Scientist: This site on the target, a PPPDE domain-containing protein from Dothideomycetes, is mostly loops, with oily side chains lying among polar groups and stretches of backbone. How does a small helical binder cover the oily parts without leaving the polar ones short of partners?

The target sequence is MSQNGNYFAVYVAVFEHKGGIFPGLSREFMRHSSIVVHVGDAAFDTYHVRGTPGIGLTYIYERYPRDPRSNTTSLLKMDFVAWVLKERYGELQQLAGGVVIQKNFQWNCQNWVRELLNAMVARGLITAGERDAAIARQQEAVCLAFTSESPNTAALHG

The starting design, a 66-residue minibinder, is QDFKGFSEEEQLKMYAEEVFESLFGKYSKEEIRSVFKEEKKKAPQFKPLIEAVEKEYEKRYGEKFE

Predicted complex (target, then binder):
């Protein structure tokens, strides 16, 4: 454990879309995003909504224990967001499960991540500056040039 | 799933099948119809997919979606 002893590191991750491009949508819109929390030496919790990109009716909230860097063929970027106090991690989990999944067709997993970050600011788990930086990093990753394989560029704090 | 070599229309149909399977059984026909009607207006770029899902419903259930 080379992390801060009282904190978990939180990251935003962006993934290439591996299926076909839906006609009328951009590859940027179809790229997936999640919030990742480094909870132990080799232990991670990944939080996202899963479904057909932009089809809000299809989204299901999901939390699962996985290092996103293990998905080296689709991970575009994983960027540090903030340190969150370990004793407050339960609040983060409650916020993630409580983000309202929109049923409109222009709302996607990237929106879900930003809404979770907003809720974390409102609860005082991260600062507005940390959220703003994380959203900018998400947008940068979403707009990366197209490749047939995306390199893993994530770096851990610690 | 590799979409290379599939036409735009074939890809649309494949996505429509995926969406159909995610929705029907989870929501009532009436709930889906209400959302589809509204979203065709508000998000017209999704209209081709929505119509393809409606066609998939009609194919599988043997009745009109509307």

Colleague: We can compare each candidate with the incumbent, the best design up to that point. All the structures and binding effects are computed, and none is measured.

Scientist: Take K26Y+I50R first. In the binder, Lys26 on helix 1 only grazes the target's Leu57, Tyr59 and Ile60, while Ile50 on helix 3 rests against target Phe105.

Colleague: The pair is predicted to be harmful, and no reliable pose emerges. Arginine may be a poor replacement for a hydrocarbon beside a phenyl ring, but either edit could be responsible.

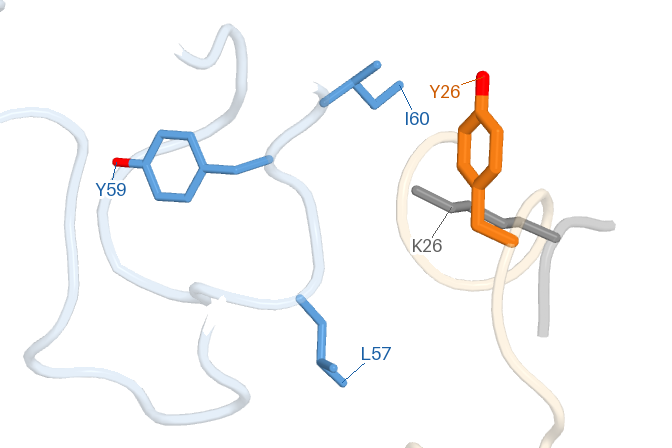
Edit K26Y near target Leu57, Tyr59 and Ile60, with the old side chain in gray, the new one in orange and the target's residues in blue. These views use one predicted model apiece and draw its polar contacts as dashes; only those that persist from model to model count as bonds in the text.

Scientist: What about K4R+Q45K? The binder's loop residue Lys4 has no lasting contact, and Gln45 on helix 3 brushes the target's Phe22 to Leu25 stretch and Gln106.

Colleague: This candidate is superior by the score and becomes the incumbent, with both edits. Arg4 still has no steady partner, Lys45 only skims target Pro23, Gly24 and Leu25, and binder Phe46 loses its contact with target Phe29. The contacts don't explain the gain.

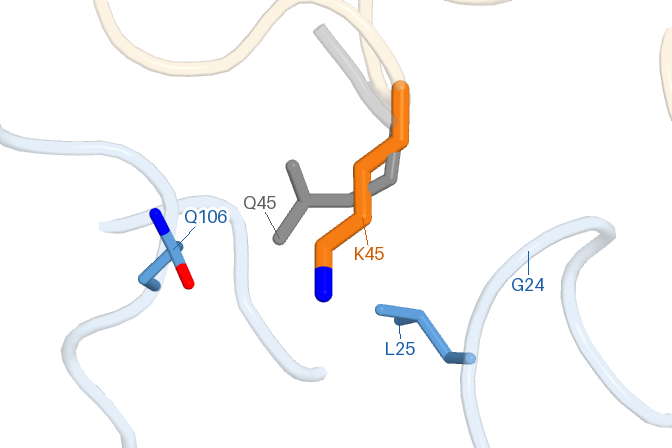
Edit Q45K with target Gly24, Leu25 and Gln106.

Scientist: Ser22, on the binder's first helix, lies against target Thr58. What does S22E do?

Colleague: It is expected to reduce affinity, so the serine stays. The placement of the complex is uncertain, which leaves no clear structural reason.

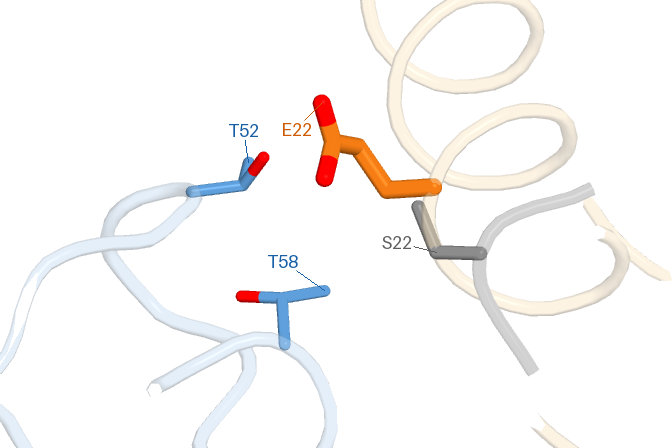
Edit S22E with target Thr52 and Thr58.

Scientist: On helix 2, Glu39 touches the target's Asn104 and Phe105 and hydrogen-bonds to the backbone of Phe105. How does E39N fare?

Colleague: It is predicted to bind more tightly, and we keep it. Asn39 stays against Phe105 and hydrogen-bonds to the backbone of both Lys103 and Phe105 on the target. An amide can donate as well as accept hydrogen bonds, whereas a carboxylate only accepts, which probably makes asparagine the better match for this loop. Binder Val35 also reaches Phe105, and binder Phe46 regains target Phe29 while letting go of Ile55.

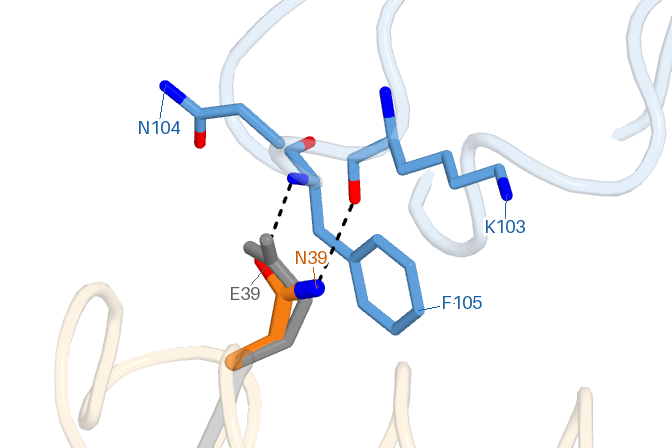
Edit E39N with target Lys103, Asn104 and Phe105, the old binder laid onto the new pose.

Scientist: Consider L12I+Y15R on helix 1. Leu12 now just brushes target Pro23. Tyr15 sits against the target's Phe22, Thr52 and Ile55 and hydrogen-bonds to the backbone of Pro53.

Colleague: That combination is predicted to be very harmful, with no trustworthy pose. I suspect the loss of the tyrosine ring, since it has much more contact to lose than the leucine, but this pair doesn't separate the two.

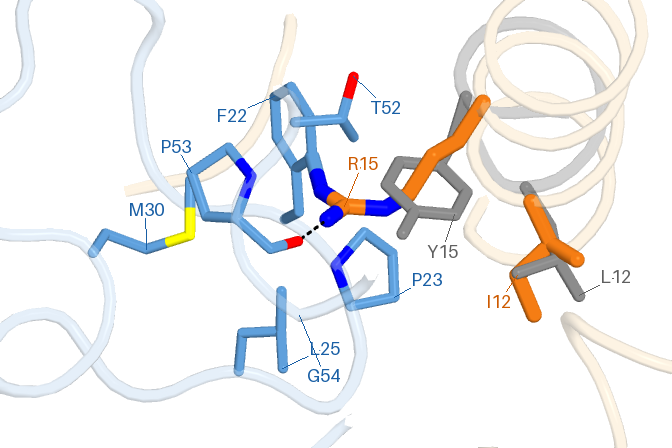
Edits Y15R and L12I with target Phe22, Pro23, Leu25, Met30, Thr52, Pro53 and Gly54.

Scientist: Back at binder Asn39, which bonds to the backbone of target Lys103 and Phe105 and lies against the latter, what happens with N39F?

Colleague: Affinity is expected to fall sharply, and the binder has no dependable placement. A phenyl ring might seem a natural neighbor for Phe105, but it cannot make the amide's hydrogen bonds and may be too bulky so near the backbone.

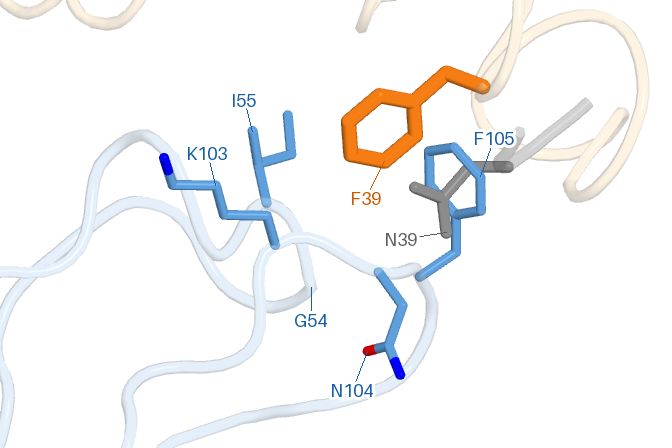
Edit N39F with target Gly54, Ile55, Lys103, Asn104 and Phe105.

Scientist: Ala43, in the binder loop between helices 2 and 3, makes only glancing contact with target Gln106. And A43N?

Colleague: It is predicted to be helpful and joins the incumbent. Asn43 hydrogen-bonds to target Asn104, and binder Lys45 now hydrogen-bonds to Gln106. This edge of the site is lined with amides, so it plausibly rewards a polar partner where alanine offers only a methyl group.

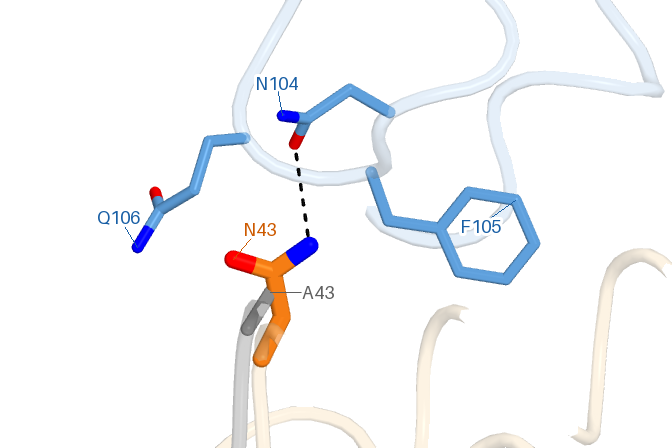
Edit A43N with target Asn104, Phe105 and Gln106.

Scientist: Next is Q11W+S22E, both on helix 1. Gln11 lightly touches the target's Ile21, Phe22 and Pro23, and Ser22 still meets Thr58.

Colleague: Together they are expected to enhance affinity, and both are carried forward. Trp11 lies against target Gly20 and Phe22, Glu22 keeps the Thr58 contact, and binder Glu18 loses a hydrogen bond to target Thr52. Since S22E alone is unfavorable in an earlier background, the likelier source of the gain is the tryptophan, whose broad ring can cover a nonpolar loop.

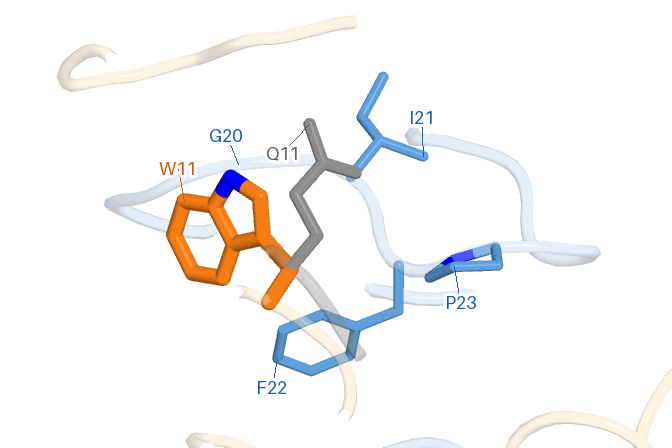
Edit Q11W with target Gly20, Ile21, Phe22 and Pro23.

Scientist: Phe46 on helix 3 nestles among the target's Leu25, Phe29, Gly54, Phe105 and Gln106. What comes of F46K?

Colleague: The candidate is far inferior by the score and yields no credible pose. Lysine would put a charge in a mostly oily pocket, and shedding water there is probably costly.

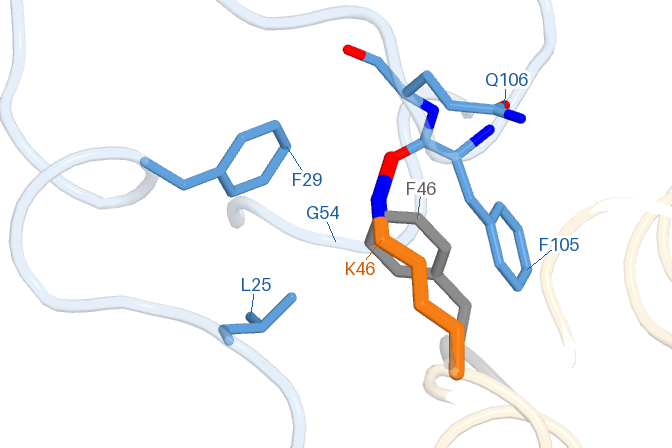
Edit F46K with target Leu25, Phe29, Gly54, Phe105 and Gln106.

Scientist: And F46I, replacing that same ring in that same pocket?

Colleague: This one is predicted to bind much more weakly, again with an uncertain pose. Being hydrophobic is apparently not enough. Isoleucine is shorter and branches next to the backbone, so it may fail to fill a space that suits a flat ring.

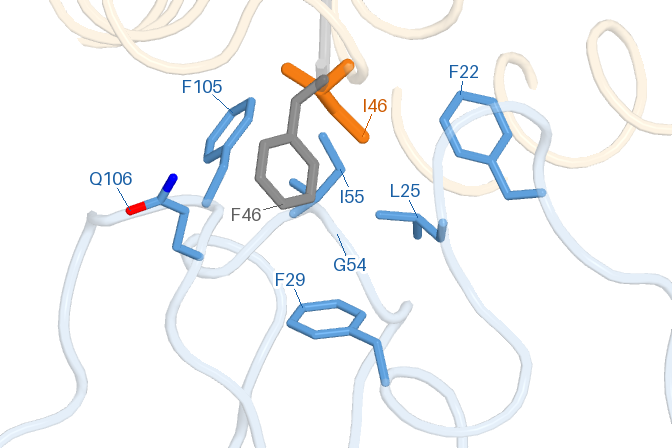
Edit F46I with target Phe22, Leu25, Phe29, Gly54, Ile55, Phe105 and Gln106.

Scientist: Then F46Y, which adds a hydroxyl to the ring lying between target Leu25, Phe29 and Phe105?

Colleague: It too is predicted to be very harmful, and no pose can be trusted. The pocket may have neither room nor a partner for the hydroxyl. Phe46 stays.

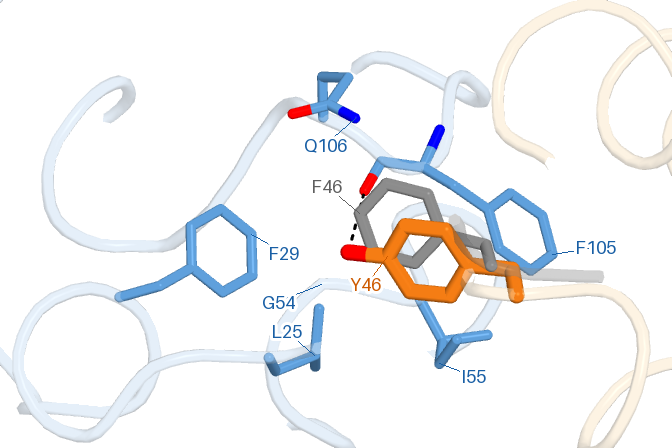
Edit F46Y with target Leu25, Phe29, Gly54, Ile55, Phe105 and Gln106.

Scientist: What about L23R+F46L? Leu23 on helix 1 contacts the target's Ile55, Leu57 and Thr58, and Phe46 occupies the pocket we just described.

Colleague: The pair is inferior by the score, though less severely than the other edits at position 46. Leu46 keeps target Leu25, Phe105 and Gln106 but misses Phe29 and Gly54. Arg23 meets Thr58 and Ile60, leaving Ile55 and Leu57. Binder Glu31 gains a salt bridge to target Lys103, but binder Tyr27 and Lys45 lose their hydrogen bonds to the target. Poorer nonpolar coverage at either edited position could account for the decline.

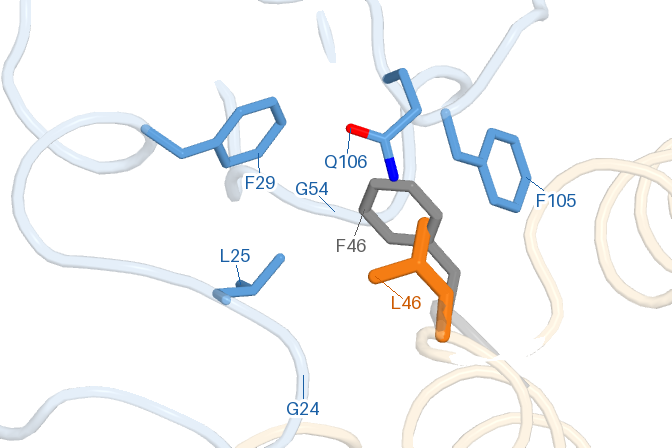
Edit F46L with target Gly24, Leu25, Phe29, Gly54, Phe105 and Gln106.

Scientist: Now E22S+N39Y. The binder's Glu22 rests on target Thr58, and its Asn39 holds the backbone of Lys103 and Phe105.

Colleague: These are expected to reduce affinity greatly, and the binding mode is unresolved. Serine at position 22 is present in earlier incumbents, so suspicion falls on Tyr39. As with phenylalanine, a large ring probably cannot stand in for a compact amide.

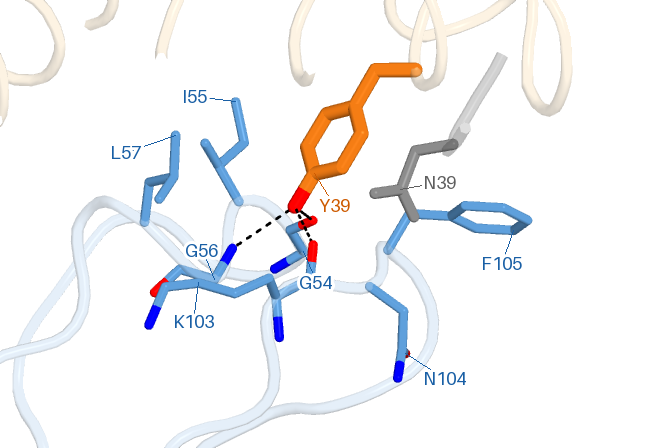
Edit N39Y with target Gly54, Ile55, Gly56, Leu57, Lys103, Asn104 and Phe105.

Scientist: Binder Tyr15 covers target Phe22, Thr52 and Ile55, and now hydrogen-bonds to the backbone of both Pro53 and Ile55. What does Y15G do?

Colleague: Much weaker binding is predicted. Gly15 scarcely reaches Phe22, and the hydrogen bonds are gone. Binder Trp11 also slips off Phe22, and Phe36 off target Ile55, with only peripheral contacts gained in return. This suggests that the tyrosine anchors helix 1 through both ring and hydroxyl, though glycine may also loosen the helix itself.

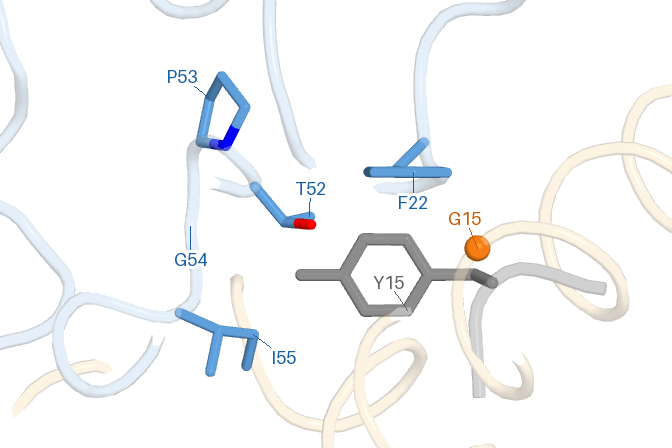
Edit Y15G with target Phe22, Thr52, Pro53, Gly54 and Ile55.

Scientist: How about E22P+L49Y? Glu22 touches target Thr58, and Leu49 on helix 3 now leans only on target Leu25.

Colleague: This candidate is predicted to bind more tightly and takes over as incumbent, with both edits. Tyr49 spreads across the target's Phe22, Pro23, Leu25, Gly54 and Ile55 and hydrogen-bonds to the backbone of Pro23. Pro22 has no steady contact. Elsewhere, binder Phe3 reaches Pro23 and Glu31 forms a salt bridge with target Lys103, while binder Trp11, Leu12 and Leu23 give up some packing. A tyrosine bridging two target loops is an attractive explanation, but the proline could contribute by reshaping helix 1.

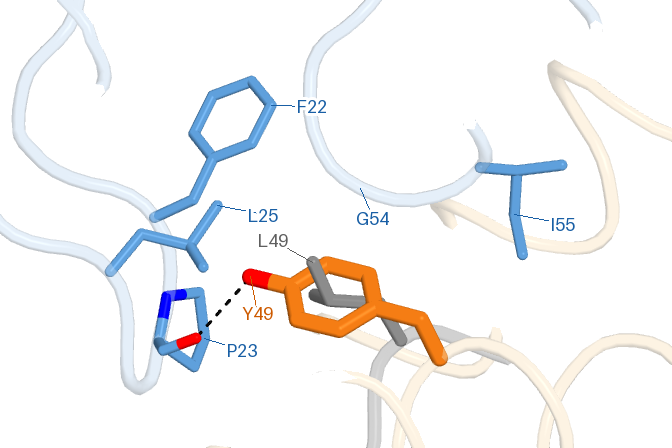
Edit L49Y with target Phe22, Pro23, Leu25, Gly54 and Ile55.

Scientist: Take E31R+F46Y. Glu31 on helix 2 has that salt bridge to target Lys103, and Phe46 remains in the pocket by Leu25, Phe29 and Phe105.

Colleague: By the score it is far inferior, and it lacks a reliable pose. F46Y is already damaging alone in an earlier incumbent. Arginine facing a lysine could add repulsion, but we cannot tell its share.

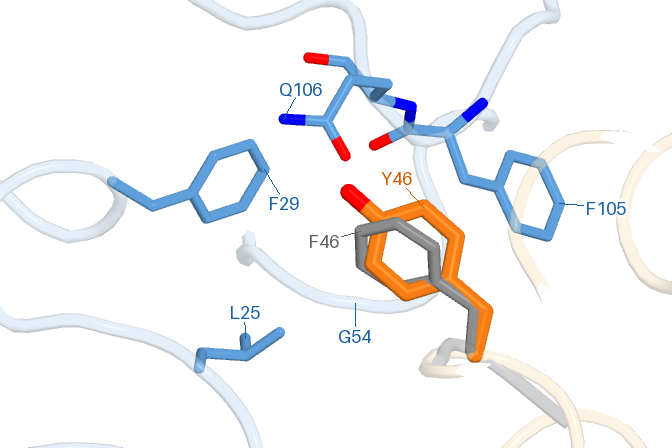
Edit F46Y with target Leu25, Phe29, Gly54, Phe105 and Gln106, the variant laid onto the earlier design's pose.

Scientist: Ile32, also on helix 2, hardly touches target Leu57. What is the effect of I32H?

Colleague: A large loss of affinity is expected, and the pose becomes doubtful. So slight a contact doesn't explain that. Perhaps the isoleucine supports the packing between the binder's own helices, which a more polar histidine would disturb.

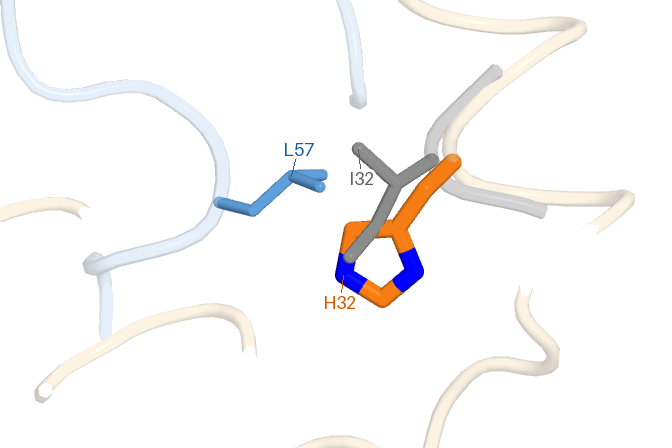
Edit I32H with target Leu57.

Scientist: And K45W+Y49F on helix 3? Lys45 hydrogen-bonds to target Gln106, while Tyr49 spans the Phe22 and Ile55 loops and bonds to the backbone of Pro23.

Colleague: The pair is predicted to be very harmful, with no convincing placement. Phenylalanine lacks the hydroxyl, and tryptophan replaces a flexible polar chain with a rigid, bulky one. Both hydrogen bonds may be lost, though neither edit can be singled out.

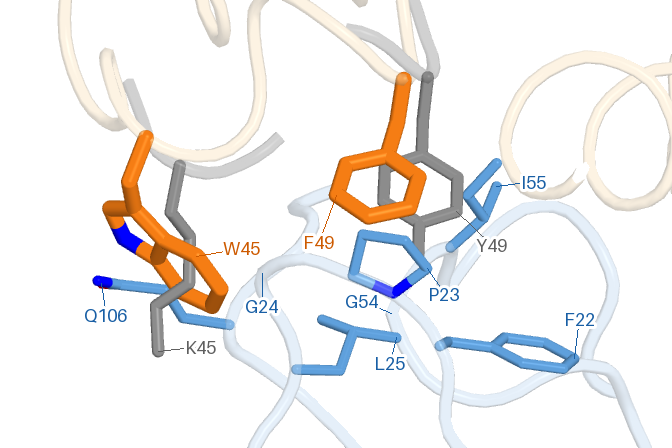
Edits Y49F and K45W with target Phe22, Pro23, Gly24, Leu25, Gly54, Ile55 and Gln106.

Scientist: Further along helix 3, Val53 sits against target Ile55. How does V53A do?

Colleague: It is predicted to bind more weakly, so the valine stays. Ala53 only grazes Ile55. Binder Pro22 picks up target Thr58, and Tyr27 bonds to the backbone of Leu57, but these apparently don't make up for the lost hydrophobic packing.

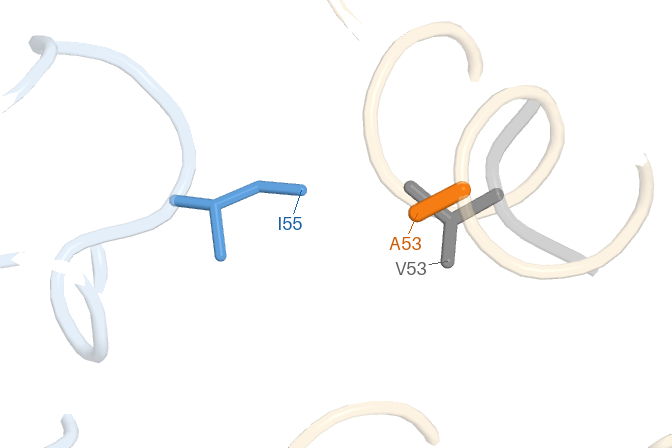
Edit V53A with target Ile55.

Scientist: Which design comes out best overall?

Colleague: The incumbent that carries K4R+Q11W+S22P+E39N+A43N+Q45K+L49Y relative to the start. It is far superior to the starting design by the score, and its interface is modelled with confidence.

Its sequence is QDFRGFSEEEWLKMYAEEVFEPLFGKYSKEEIRSVFKENKKKNPKFKPYIEAVEKEYEKRYGEKFE

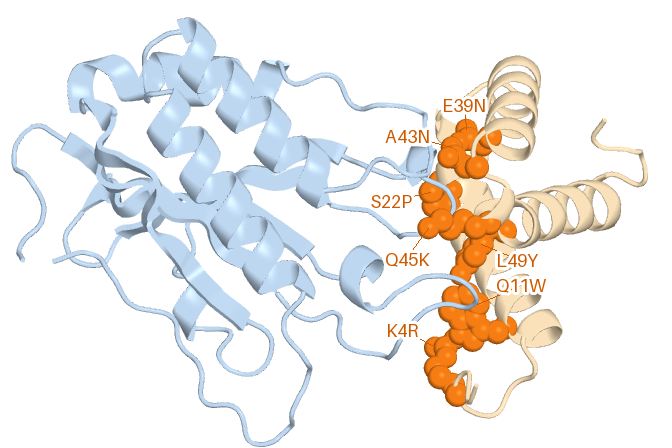
The whole final complex, with the target in pale blue, the binder in pale orange and the side chains that differ from the start as orange spheres.

Scientist: So what does this target want from a binder?

Colleague: The predictions favor aromatic anchors, each matched to its surroundings. Binder position 46 wants phenylalanine in the pocket lined by target Leu25, Phe29 and Phe105. Tyrosines at binder positions 15 and 49 cover target Phe22 and Ile55 while hydrogen-bonding to loop backbone, and Trp11 adds cover over Phe22 and Pro23. Around them, the binder's Leu23, Val35, Phe36, Ile50 and Val53 supply nonpolar contact with target Ile55, Leu57 and Phe105.

Along the target's Lys103 to Gln106 loop, the predictions favor polar partners, above all compact asparagines at binder positions 39 and 43. Glu31 and Lys45 also find partners there, though their individual worth is less certain. The things to avoid are a charge, hydroxyl or branched aliphatic chain at position 46, a large ring at 39, and trimming Tyr15 or Val53. The predictions also favor keeping Ile32, even though it has so little contact with the target.